# Fitting a minibinder to a face of arginines and nonpolar side chains

The binding site on this DUF2642 domain-containing protein from Cyanobacteriota poses a mixed chemical problem. Its strands expose valines, an isoleucine and a phenylalanine, with positively charged arginines close by. A binder has to cover the greasy surface while leaving those charges with water or a partner.

Target sequence, possibly one domain of the protein: MSAAQESARHPQLLDRLRHELGPEAQLVSVRQADSQRLRGVAVCAGRILSFVLEAEQNRLRTQPLFEVLEHRRLR

Starting design, a helical minibinder of 78 residues: SKSFEEILKEVIENAKTMSVEEHLASLFNKIADNGILSEKYVKKIVDVLIDAYKDELSEEEKEDIRDAFKWLNKKLNQ

Backbone model:
Amino acid sequence: MSAAQESARHPQLLDRLRHELGPEAQLVSVRQADSQRLRGVAVCAGRILSFVLEAEQNRLRTQPLFEVLEHRRLR
Amino acid sequence: SKSFEEILKEVIENAKTMSVEEHLASLFNKIADNGILSEKYVKKIVDVLIDAYKDELSEEEKEDIRDAFKWLNKKLNQ
Repeated sequence: MSAAQESARHPQLLDRLRHELGPEAQLVSVRQADSQRLRGVAVCAGRILSFVLEAEQNRLRTQPLFEVLEHRRLR
Repeated sequence: SKSFEEILKEVIENAKTMSVEEHLASLFNKIADNGILSEKYVKKIVDVLIDAYKDELSEEEKEDIRDAFKWLNKKLNQ
């Protein structure tokens, strides 16, 4: 599944991620962790992050998984 | 370039000295440098890495890592 397809399936979560991380954020995956939490992966501005949304508290937490390296430039 | 078997051997050895974060970044570079690896091979390499750090990773973190490398492989093959 592409990031664009996953983002289209979760518009409210995407809006929240973009508010927290910036307008370039895209959803990579979304999973129901339990009845009250969504979890998954997002990308923003060359970074790959995990996220957890706690639905009851409307609290979004993000953590970098690792930094995407841009060394593949053709120069 | 390195073969699938050489990359697997390096993943096993690097797990003895690297943090999981360092190893994830290193594996990203190896996949990018070798560019010709199929999705099947990337998934197997990632599973070996995850197993090497299994005592440090929750099941949720393991799945996040799998999702990230699946996305990365698709991006590299565009």

All structures and outcomes here are computed rather than measured, with each verdict on binding drawn from a predicted score for the interface. A script chooses the mutations, always in the binder, and each variant is built on and compared with the current lead.

## 1. What does W71V do?

Binder W71, on helix 4, rests against target V28, V43 and I48.

Result: Predicted affinity falls sharply, and no reliable bound arrangement emerges. Valine is hydrophobic too, but probably too short to cover the patch that tryptophan spans.

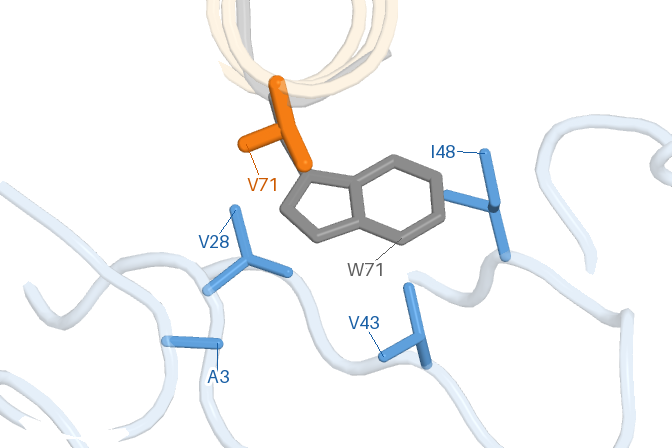
W71V is overlaid on the earlier pose near target V28, V43 and I48, with the old side chain gray, the new one orange and target residues blue. These views use one predicted model apiece and draw its polar contacts as dashes; the discussion ignores those that don't recur across predictions.

## 2. How does F28L fare?

On helix 2, binder F28 touches target F66 and V68.

Result: The modelled interaction gets weaker. Leucine still meets target F66 but trades V68 for L69, which suggests that a broad ring fits here better than a branched chain.

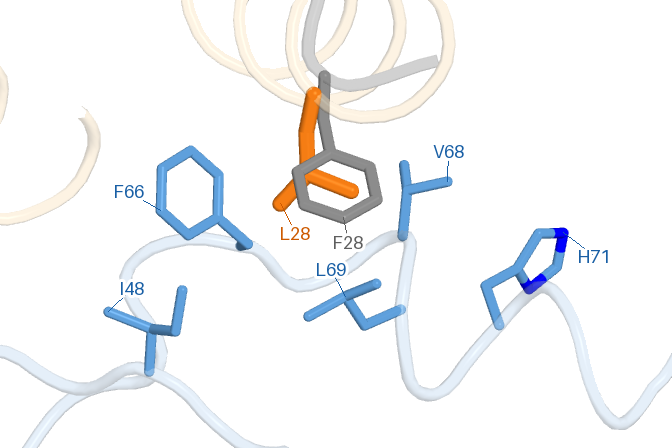
F28L is shown with target F66, V68 and L69.

## 3. What follows from L24Y/E61D/D64R?

Binder L24 contacts target F66, and binder E61 grazes target R39. Binder D64 forms salt bridges with target R31 and R39 and lies against V41 and L65.

Result: The combination is predicted to be severely damaging, with no convincing pose. Putting a positive charge beside two arginines is a likely cause, though the mutations are not tested separately.

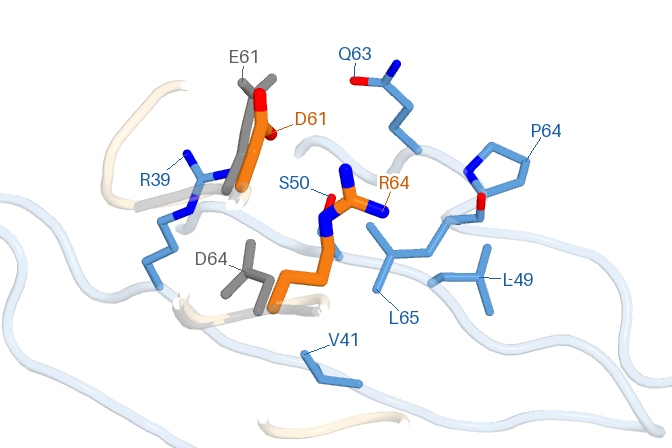
D64R and E61D are overlaid on the earlier pose near target R39, V41 and L65.

## 4. What happens with D67S?

Binder D67, on helix 4, hydrogen-bonds to target S29 and pairs with the charge of target R31.

Result: This mutation is predicted to destabilize the complex greatly, leaving the binder's placement uncertain. Serine can hydrogen-bond, but it presumably lacks the charge and reach to serve both partners.

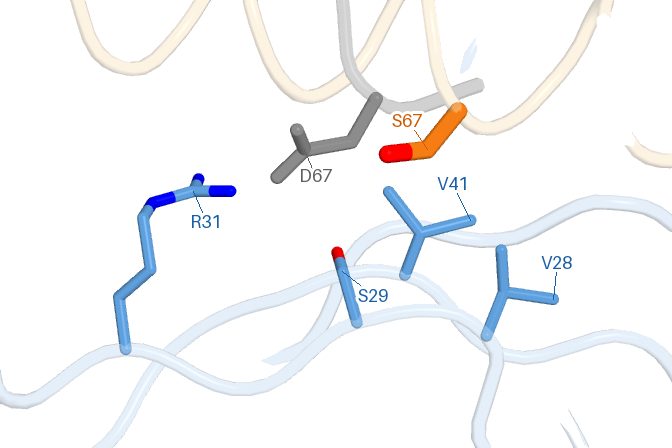
D67S appears beside target S29 and R31.

## 5. What is the effect of F28M/E60N/W71L?

Binder F28 meets target F66 and V68, binder E60 leans on target R39, and binder W71 covers target V28, V43 and I48.

Result: The variant is far inferior by the score and has no dependable pose. Losing two aromatic rings may strip away too much packing, although the lost acid could also matter.

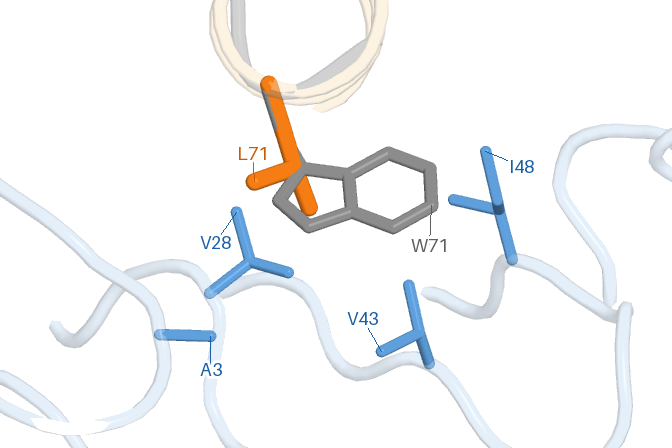
W71L is superimposed on the earlier pose by target V28, V43 and I48.

## 6. How does D64A affect the interface?

Binder D64, on helix 4, bridges target R31 and R39. Alanine removes its carboxylate.

Result: Predicted affinity drops steeply, and the binder cannot be placed with confidence. No positive charge is added this time, so the carboxylate itself appears important.

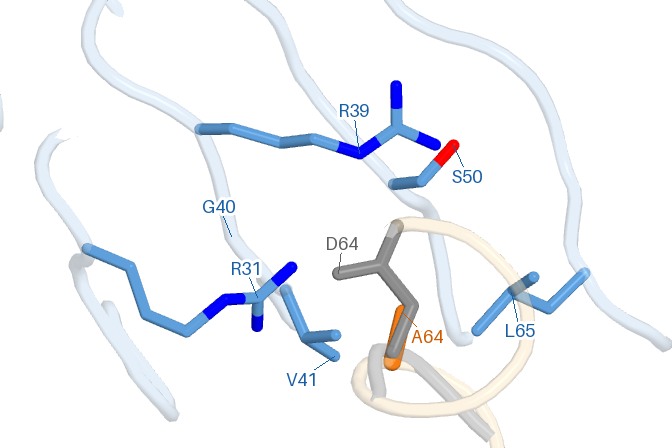
D64A is overlaid on the earlier pose near target R31, R39 and V41.

## 7. What does F28Y do?

Tyrosine adds a hydroxyl to binder F28, the ring lying against target F66 and V68.

Result: The mutation is predicted to be advantageous, and this variant becomes the current lead. The ring keeps its partners, reaches target R72 and L74, and gains a hydrogen bond to the R72 backbone. Tyrosine probably suits a spot where nonpolar surface borders exposed backbone. Elsewhere, binder A25 and L72 pick up target F66 and L74 respectively, while binder D64 loses target L65.

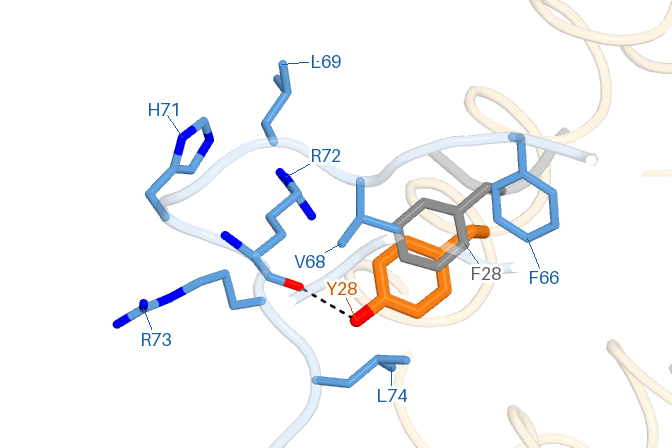
F28Y is shown among target F66, V68, R72 and L74.

## 8. How does A25F/N29W/W71F fare?

In the current lead, binder A25 touches target F66, binder N29 touches target R72, and binder W71 meets target V28, V43 and L74.

Result: The modelled interaction gets much weaker. Binder F25 finds target E67 and L69, binder W29 only brushes target H71 and R72, and binder F71 contacts target A3, V28 and V43. Target R72 loses its hydrogen bond to binder Y28 and its salt bridge to binder D33. Added bulk on helix 2 may disturb those links, and the smaller ring at 71 may contribute.

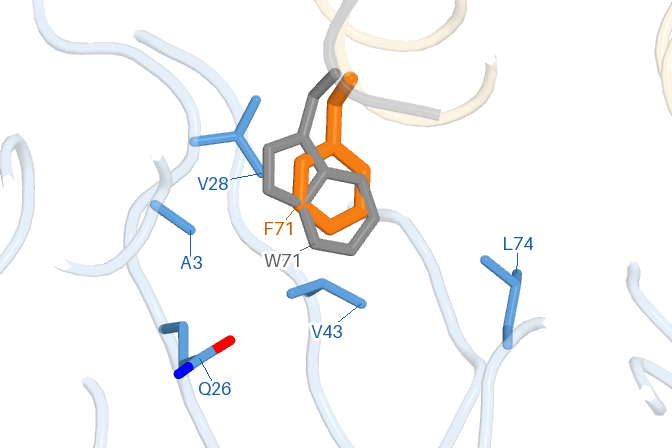
W71F appears with target A3, V28 and V43.

## 9. What follows from A25S/N29D/D51E?

Binder A25 and N29 sit against target F66 and R72 respectively. Binder D51, on helix 3, has no consistent target contact.

Result: Predicted affinity rises, and all three mutations join F28Y in the current lead. Binder S25 hydrogen-bonds to the backbone of target E67, and binder D29 forms a salt bridge with target R72. Binder E51 finds no steady partner. The new polar links plausibly outweigh the loss of binder Y28's hydrogen bond and of packing on target L74, but no single mutation can take the credit.

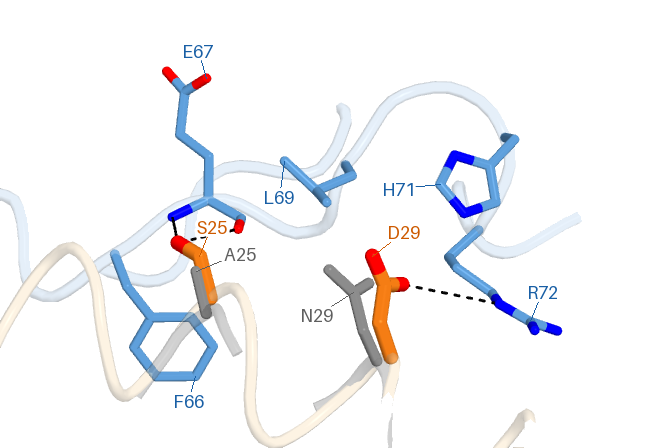
A25S and N29D are shown with target F66, E67 and R72.

## 10. What happens with N14E/D29L/D64E?

Binder N14, on helix 1, makes no lasting target contact. Binder D29 pairs with target R72, and binder D64 with target R31 and R39.

Result: The set is predicted to be strongly damaging. Binder L29 touches target H71 but cannot form a salt bridge. Binder E64 keeps target R39 and gives up R31, which now pairs with binder E63. Either lost bridge could contribute.

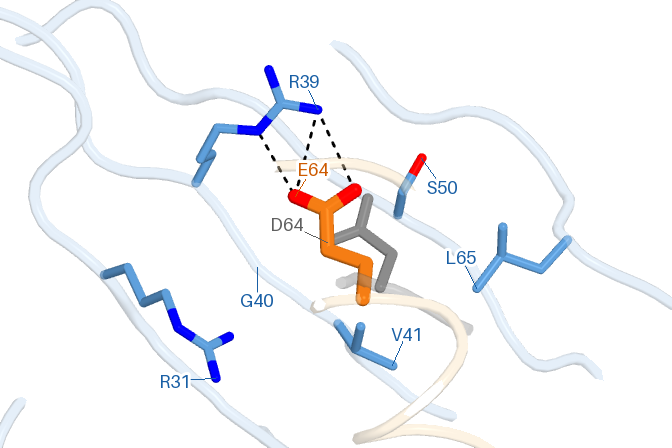
D64E is drawn beside target R31, R39, G40 and V41.

## 11. What does D64E do alone?

This keeps the charge of binder D64, the partner of target R31 and R39, and adds one carbon to its length.

Result: The variant is far inferior by the score. Target R31 again switches to binder E63, while binder E64 pairs with target R39 and lies against G40 and V41. Binder E21 and A68 also lose target F66. Aspartate's shorter reach seems to position the charge for both arginines.

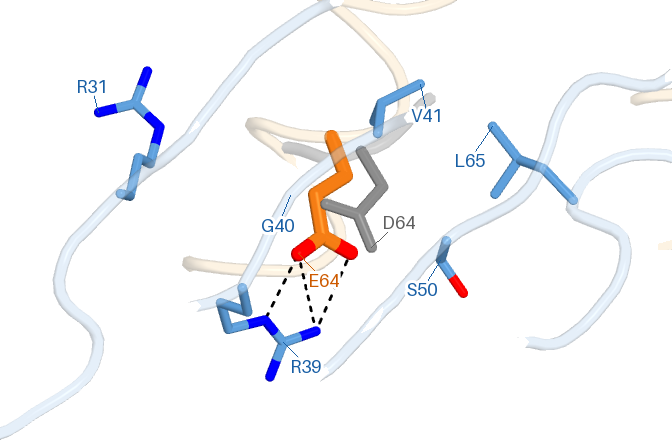
D64E is shown near target R31, R39, G40 and V41.

## 12. What is the effect of S25N?

The small binder residue S25 hydrogen-bonds to the backbone of target E67.

Result: The mutation is predicted to destabilize the complex substantially. Asparagine still makes that bond, but the pose shifts. Binder D64 loses target R31, and binder E21 and L72 lose target F66. Making room for the larger side chain probably displaces the binder.

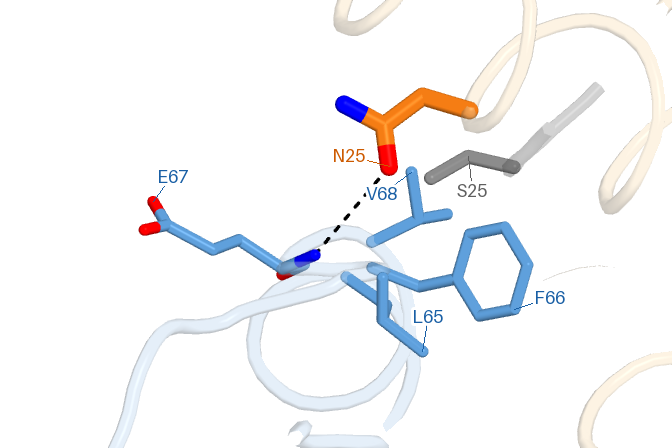
S25N appears next to target F66 and E67.

## 13. How does E21V fare?

Although charged, binder E21 on helix 2 rests against the ring of target F66.

Result: Predicted affinity falls. Valine only skims target L65 and F66, so glutamate's longer chain may supply reach that hydrophobicity cannot replace.

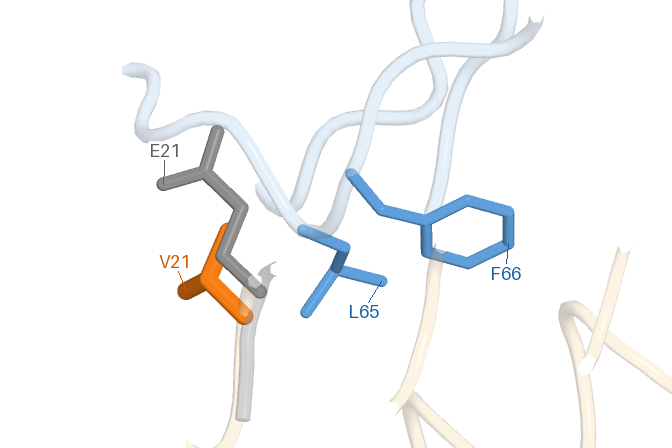
E21V is shown with target L65 and F66.

## 14. What follows from L24V/D64E/D67L?

Binder L24 contacts target F66, while binder D64 and D67 together engage target S29, R31, R39 and V41.

Result: The modelled interaction gets far weaker, and no trustworthy pose remains. D64E is already heavily penalized alone, and removing the neighboring acid probably disrupts the arginine pairing further.

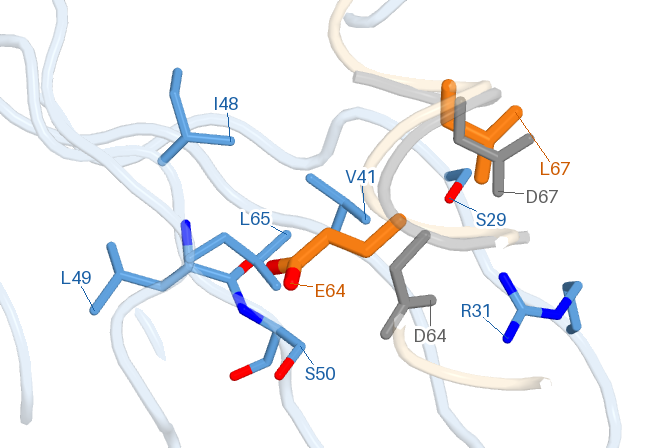
D64E and D67L are overlaid on the earlier pose near target S29, R31 and V41.

## 15. What does Y28F do?

Binder Y28 now lies against target V68 and R72. This mutation restores the starting phenylalanine.

Result: Predicted affinity falls sharply. The ring touches target F66 and V68 but not R72, and binder E21 and L72 lose target F66. The current lead shows no hydrogen bond from Y28, so the hydroxyl may instead help seat the ring. The contacts only partly explain so large an effect.

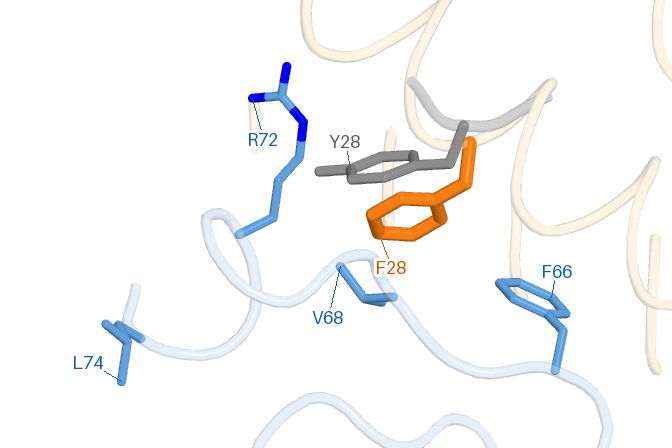
Y28F is drawn among target F66, V68 and R72.

## 16. What happens with L24E/E63A/K74F?

Binder L24 touches target F66, binder E63 lies along target R31, and binder K74 just grazes target M1.

Result: The trio is predicted to be highly damaging, with no credible bound arrangement. Pressing a charge against target F66 in place of leucine is a plausible cause, but this variant does not isolate it.

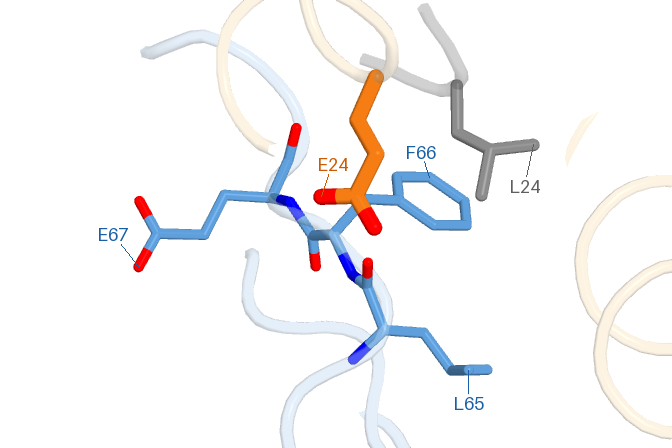
L24E is superimposed on the earlier pose beside target L65, F66 and E67.

## 17. How does D29V/D33S/W71Q fare?

Binder D29 and D33 both form salt bridges with target R72. Binder W71 covers target A3, V28 and V43.

Result: The variant is greatly inferior by the score, and its pose is unresolved. It removes charge pairing on helix 2 and aromatic packing on helix 4, and either loss could be responsible.

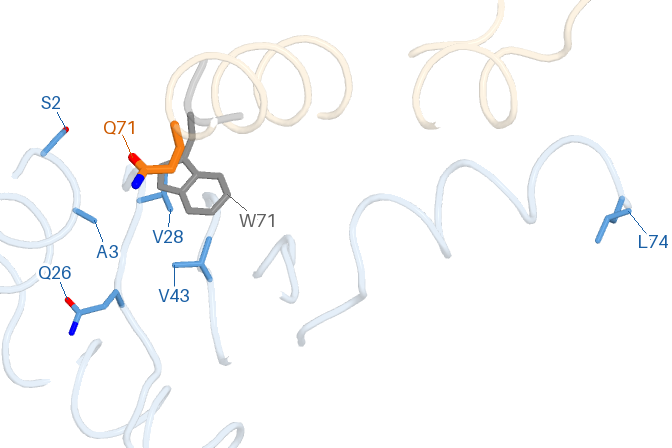
W71Q appears with target A3, V28 and V43.

## 18. What is the effect of E63R/K74L/K75E?

Binder E63 contacts target R31, binder K74 brushes target M1, and binder K75 has no regular partner on the target.

Result: The mutations are predicted to be tolerated, with essentially no change, and the current lead stays. Binder R63 lies against target R31 despite their like charges, binder L74 still hardly meets target M1, and binder E75 touches target L74. These positions may be exposed enough for water to soften the changes in charge.

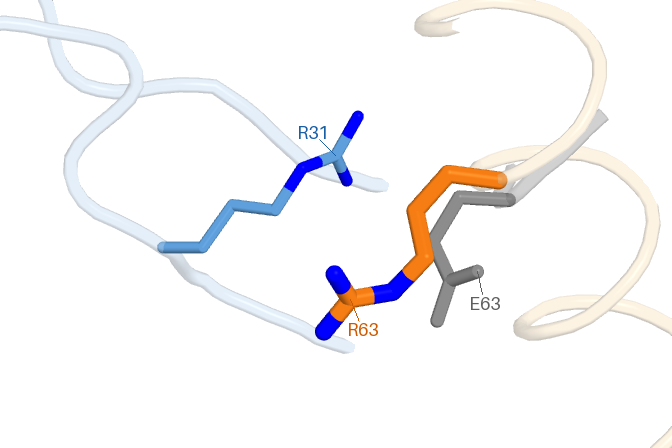
E63R is shown beside target R31.

## What this target wants from a binder

The best design carries A25S/F28Y/N29D/D51E, and its predicted affinity is far above that of the start, with a confidently modelled interface.

Final sequence: SKSFEEILKEVIENAKTMSVEEHLSSLYDKIADNGILSEKYVKKIVDVLIEAYKDELSEEEKEDIRDAFKWLNKKLNQ

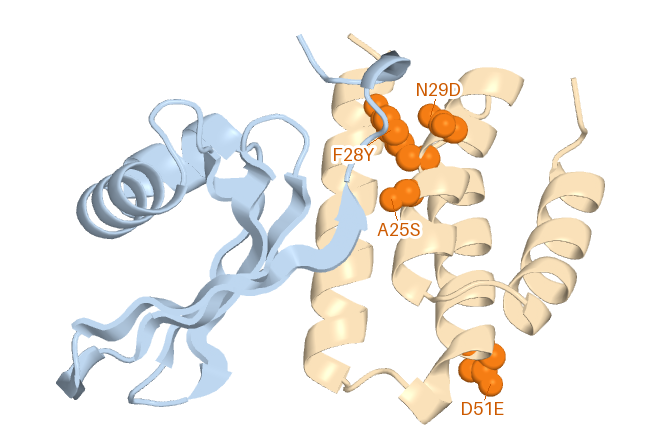
The final complex shows the target in pale blue and the binder in pale orange, with side chains that differ from the start as orange spheres.

On binder helix 4, the predictions favor aspartates at 64 and 67, facing target R31, R39 and S29, and tryptophan at 71 over target V28 and V43. On helix 2, they favor glutamate at 21, a small hydrogen-bonding serine at 25 and tyrosine at 28. Acids at 29 and 33 pair with target R72, and leucine at 24 joins binder A68, F69 and L72 around target F66, although 24, 29 and 33 are varied only in combinations.

The predictions argue against shrinking the aromatic side chains, enlarging position 25, or neutralizing 64 or 67. Binder positions 63, 74 and 75 look more forgiving. At the key positions, the predictions favor a close match in shape as well as chemistry, since even aspartate to glutamate at 64, or tyrosine to phenylalanine at 28, carries a large computed cost.